# A minibinder for SH3 domain-binding glutamic acid-rich-like protein

Target, SH3 domain-binding glutamic acid-rich-like protein: MVIKVYIATSSGSTSIKKQQQDVMGFLAANKIEFEECDIAANESNRKWMRENIPEESRPTTGNPLPPQIFNETTYCGNYEAFFDAREDNAVYAFLGLTAPPGSKEAEALAKKSQQ

Starting minibinder, 90 residues: SNDTPEERRAVRKELIKEGEEIAKEFIKKLKEEAGELKELAEKKIQEIREALERMKEALKSLPIKEMRIAVLNFRLDAELALADLRKANQ

The site on the target was built largely from loops, around Ser10–Ser13, Ile39–Ala41 and Thr61–Pro66, with helices contributing Ile16, Glu43, Arg46 and Arg50. The starting binder met it mainly through helix 3. Binder Leu76 lay against target Leu65 and Pro66, while binder Asp77 and Asp84 formed salt bridges with target Arg50 and Arg46, respectively.

All structures and binding outcomes described here were computed, not measured. Each candidate carried one substitution and was compared with the best design so far.

## Helix 3 and the preceding loop

Ala83→Leu was predicted to be detrimental to binding relative to the starting design. On helix 3, Ala83 had grazed target Ala40, and leucine made only glancing contact with target Ser10 and Ala40. The extra bulk apparently found no pocket to fill, and alanine was retained.

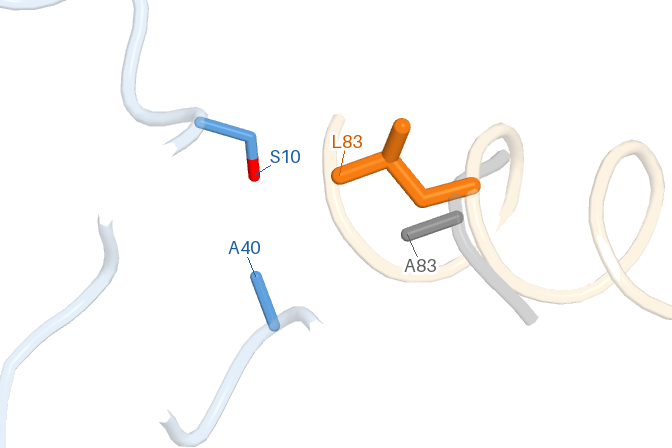
Ala83→Leu beside target Ser10 and Ala40, with the old side chain in gray, the new one in orange and target residues in blue. Only one of the repeated predictions is pictured each time, with dashes for its possible hydrogen bonds; the text counts only contacts that most of the models share.

Leu62→Asn gave predicted binding about the same as that of the starting design. This loop leucine had brushed target Thr61, whereas asparagine found no lasting partner, and binder Leu76 also lost its contact with target Leu65. Neither contact seemed to matter much, and the substitution was not kept.

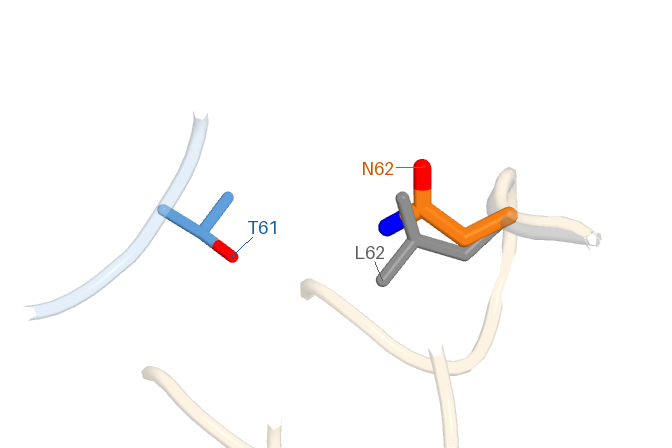
Leu62→Asn near target Thr61.

## The middle and start of helix 3

The Leu80→Tyr variant was a stronger predicted binder than the starting design. Leu80 had rested against target Ala40 and Arg46; tyrosine kept both contacts and also reached target Ile39. An aromatic ring offers a broad face to nonpolar groups and to arginine, which may explain the gain. Elsewhere, binder Leu72 and Leu76 gained contact with target Ile16, although binder Lys44 came near the similarly charged target Arg46. This candidate became the best design so far.

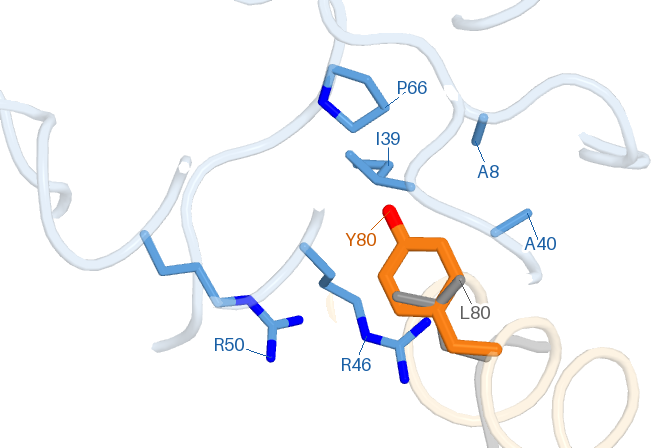
Leu80→Tyr among target Ile39, Ala40, Arg46 and their neighbors.

With Tyr80→Gln, the modelled grip on the target was far looser than before. The ring's contacts with target Ile39, Ala40 and Arg46 gave way to a complex that could not be placed reliably. A flexible, polar amide was probably a poor replacement for that packing surface, and tyrosine stayed.

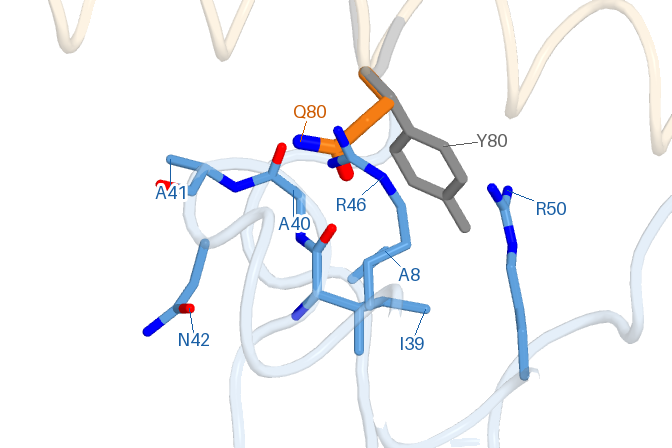
Tyr80→Gln laid onto the earlier design's pose, near target Ile39, Ala40 and Arg46.

Leu72→Phe brought a large predicted loss of affinity. Leu72 had nestled against the target's hydrophobic Ile16 and Leu65, but the variant had no dependable binding mode. Since phenylalanine is also hydrophobic, its larger, rigid shape was the likelier problem. Leucine was kept.

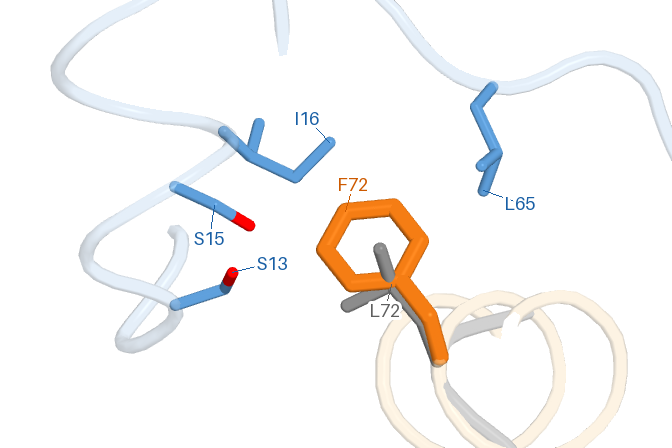
Leu72→Phe superimposed on the earlier design's pose, beside target Ile16 and Leu65.

After Glu66→His, computed binding remained comparable to that of the best design so far. Neither side chain, early in helix 3, held a persistent contact with the target, so removing the negative charge presumably cost little. The substitution was not carried forward.

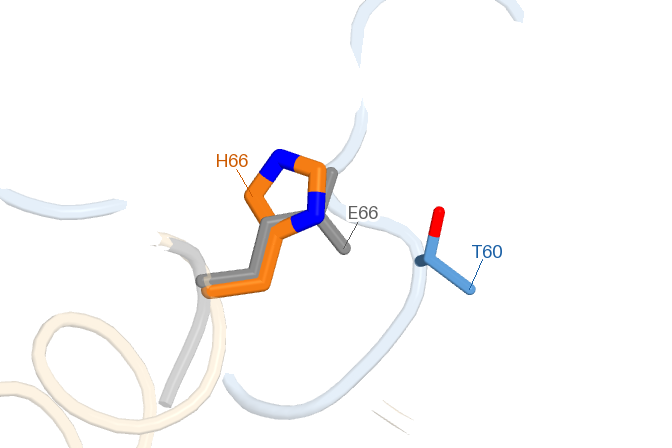
Glu66→His near target Thr60.

Leu72→Thr was predicted to be severely detrimental to binding. Where leucine had met target Ile16 and Leu65, the shorter, more polar threonine left the binder's placement uncertain. Together with the phenylalanine result, this suggested that the patch required both nonpolar character and a particular size and shape. Leu72 again remained.

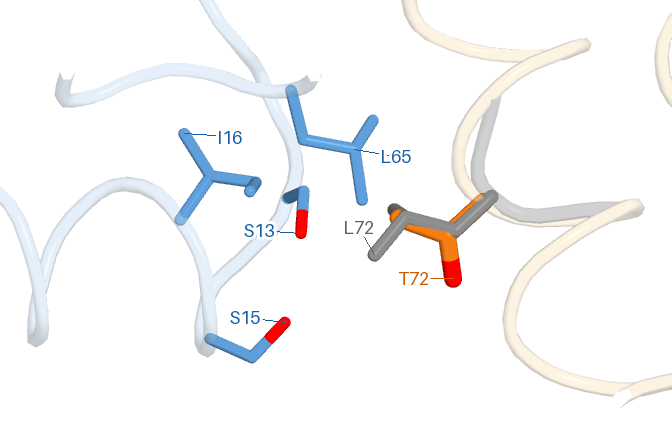
Leu72→Thr laid onto the earlier design's pose, beside target Ile16 and Leu65.

## The acidic side chains of helix 3

Glu79→Asp was flagged by the prediction as looser than the best design so far. Glu79 had lain against target Ser11 and hydrogen-bonded both to it and to the backbone of target Gly12. Aspartate preserved only the backbone bond. Binder Ala58 also lost contact with target Thr61, and binder Asp77 lost its hydrogen bond to target Asn63. With charge unchanged, the missing methylene pointed to insufficient reach, and glutamate was retained.

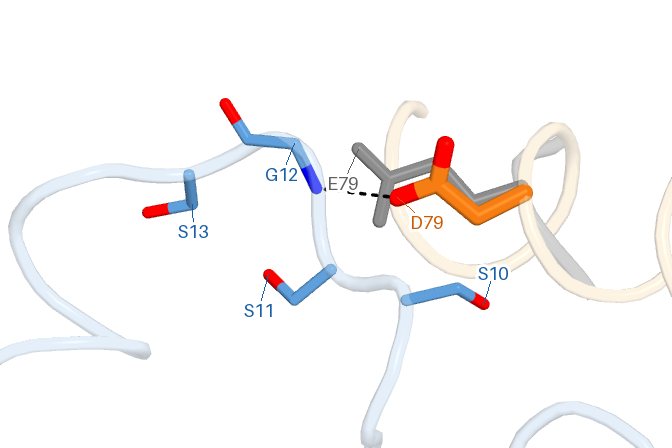
Glu79→Asp at the target loop from Ser10 to Ser13.

The Asp84→Trp variant was a stronger predicted binder than the best design so far. Asp84 had formed a salt bridge with target Arg46, but also sat near the negative target Glu43. Tryptophan gave up the bridge and lay against Glu43, plausibly exchanging repulsion for packing.

Other contacts shifted too. Binder Glu66 gained a hydrogen bond to target Thr61, binder Ile69 replaced Ala58 against that threonine, and binder Lys44 no longer sat close to target Arg46. Binder Asn73 lost its packing against target Asn63. Trp84 was carried forward with Tyr80.

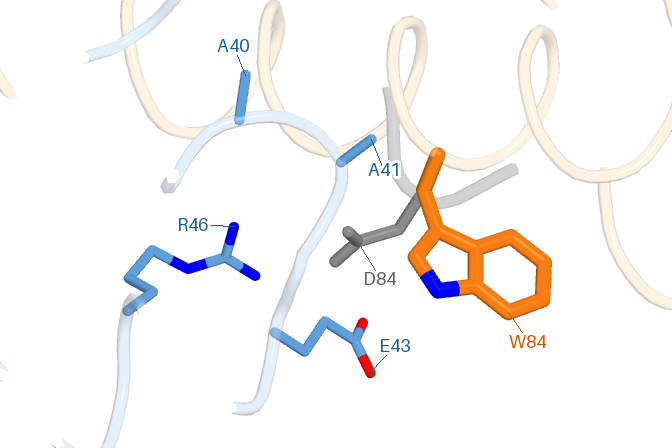
Asp84→Trp with target Ala40, Ala41, Glu43 and Arg46.

After Asp77→Val, the predicted grip was much looser than before. By this stage Asp77 only skimmed target Arg50, yet valine yielded no trustworthy bound arrangement. So light a contact did not explain so large a loss, although valine removes a charge complementary to arginine and is less suited to polar surroundings. The candidate was discarded.

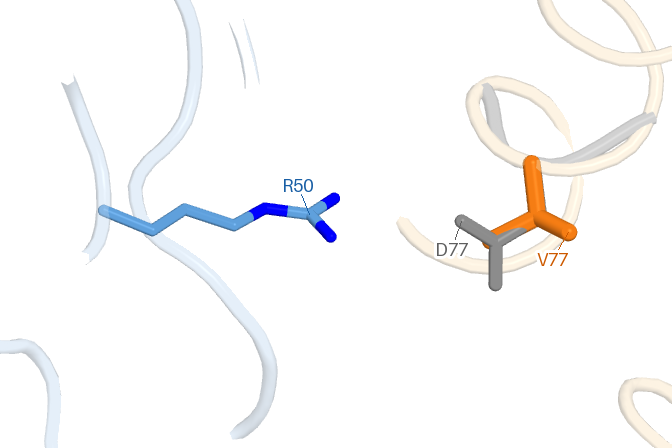
Asp77→Val superimposed on the earlier design's pose, near target Arg50.

## The packing face of helix 3

Tyr80→Trp produced a large loss in expected affinity. Tyrosine had fitted against target Ile39, Ala40 and Arg46, whereas the tryptophan variant could not be positioned with confidence. The double ring may have been too bulky, since aromatic character alone did not suffice. Tyr80 stayed.

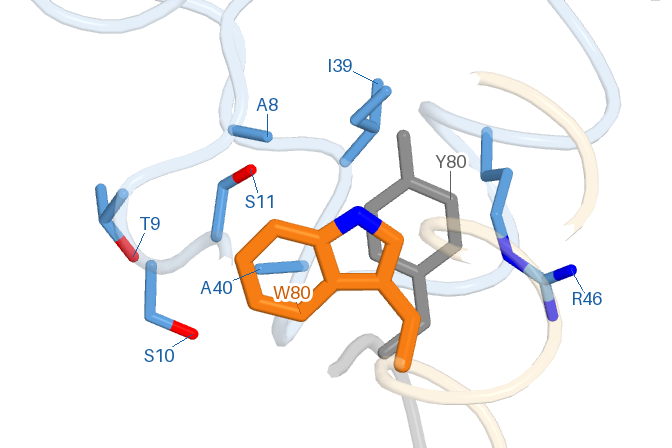
Tyr80→Trp among target residues including Ser11, Ile39, Ala40 and Arg46.

Modelled binding deteriorated sharply after Leu76→Phe. In the best design so far, Leu76 made only light contact with target Ser11, Leu65 and Pro66, and phenylalanine left the complex poorly defined. Light contact apparently did not mean there was room for a ring, and leucine was retained.

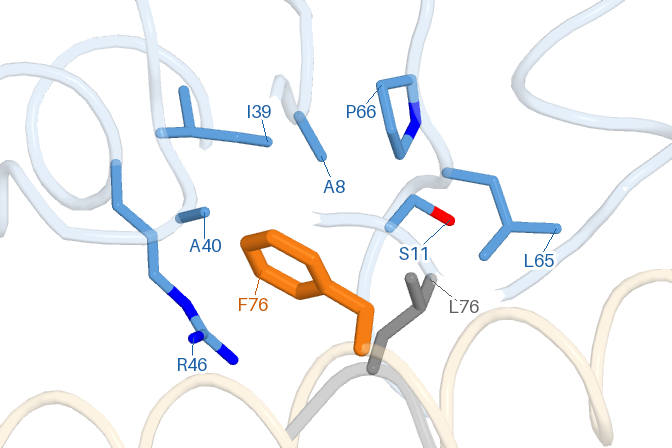
Leu76→Phe with target Ser11, Leu65, Pro66 and nearby residues.

Ala83→Lys was predicted to be highly detrimental relative to the best design so far. Ala83 now sat snugly against target Ala40 and Ala41, and with lysine no reliable binding mode emerged. A space suited to a methyl group probably could not accept a long, charged chain. The substitution was dropped.

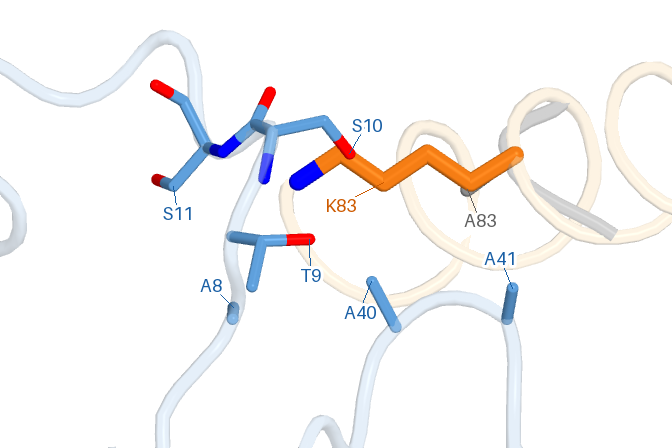
Ala83→Lys laid onto the earlier design's pose, near target Ser10, Ala40 and Ala41.

Ala83→Leu, now in the design carrying Tyr80 and Trp84, registered as far looser in the prediction. Alanine's fit against target Ala40 and Ala41 was again replaced by an uncertain placement. The penalty exceeded that in the starting design, perhaps because the helix now sat closer to this loop. Losses with both leucine and lysine implicated size more than charge, and Ala83 remained.

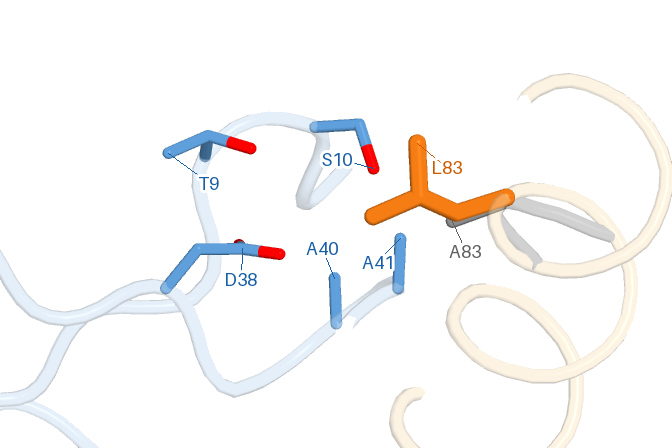
Ala83→Leu superimposed on the earlier design's pose, near target Ser10, Ala40 and Ala41.

The Tyr80→Gln variant, this time with Trp84 present, was a far weaker predicted binder than the best design so far. Without the ring against target Ile39, Ala40 and Arg46, no convincing complex was obtained. The gain at position 84 evidently could not compensate, and tyrosine was kept.

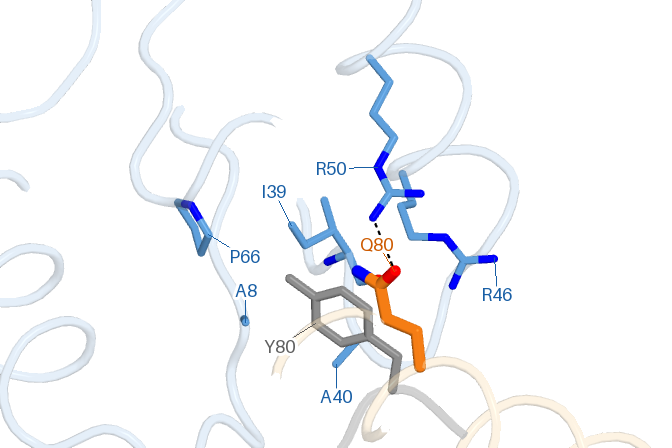
Tyr80→Gln among target Ile39, Ala40, Arg46 and their neighbors.

## The contact with target Arg50

With Asp77→Glu, the computed grip on the target was tighter than before. Aspartate had only just reached target Arg50, whereas glutamate formed a salt bridge with it and a hydrogen bond to target Asn63. The extra methylene seemed to restore interactions that aspartate had made in the starting design. Although binder Ile69 lost contact with target Thr61, the substitution was kept.

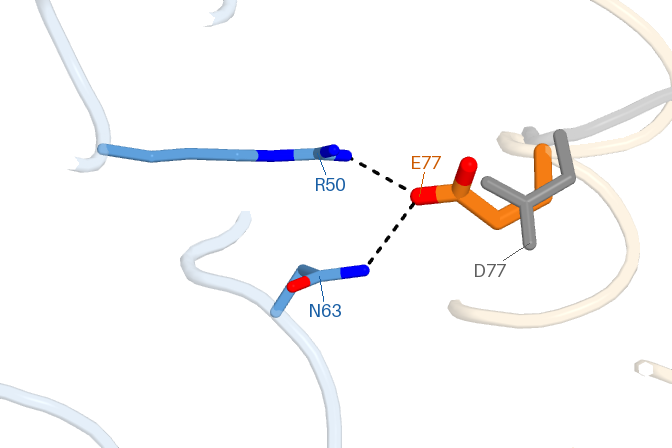
Asp77→Glu with target Arg50 and Asn63.

## The whole interface

The best design overall carried Leu80→Tyr + Asp84→Trp + Asp77→Glu. It was predicted to bind far better than the start, with a confidently modelled interface.

Final sequence: SNDTPEERRAVRKELIKEGEEIAKEFIKKLKEEAGELKELAEKKIQEIREALERMKEALKSLPIKEMRIAVLNFRLEAEYALAWLRKANQ

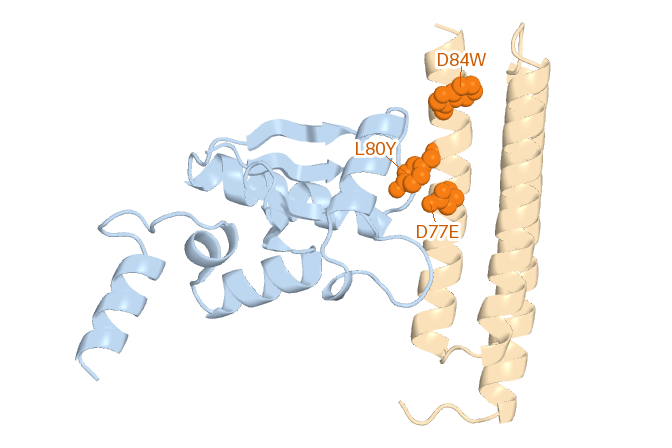
The final complex, with the target in pale blue, the binder in pale orange and the side chains that differ from the start as orange spheres.

The predictions favored a helix with closely fitted packing residues and polar side chains long enough to reach their partners. On the binder, that meant tyrosine at 80 against target Ile39, Ala40 and Arg46; leucine at 72 against target Ile16 and Leu65; leucine at 76 against target Pro66; and a small alanine at 83 against target Ala40 and Ala41. Tryptophan was preferred to aspartate at 84, where it finally both contacted and hydrogen-bonded to target Glu43. Glutamate was preferred at 77, for target Arg50 and Asn63, and at 79, for target Ser11 and Gly12.

Binder Lys44 formed a salt bridge with target Glu43, binder Asn73 bonded to the backbone of target Asn63, and binder Lys87 touched target Ala41, but these positions were never varied. The substitutions tried at binder positions 62 and 66 made little difference. The predictions argued against bulkier residues at 72, 76 and 83, threonine at 72, glutamine or tryptophan at 80, valine at 77, and a shorter acid at 79.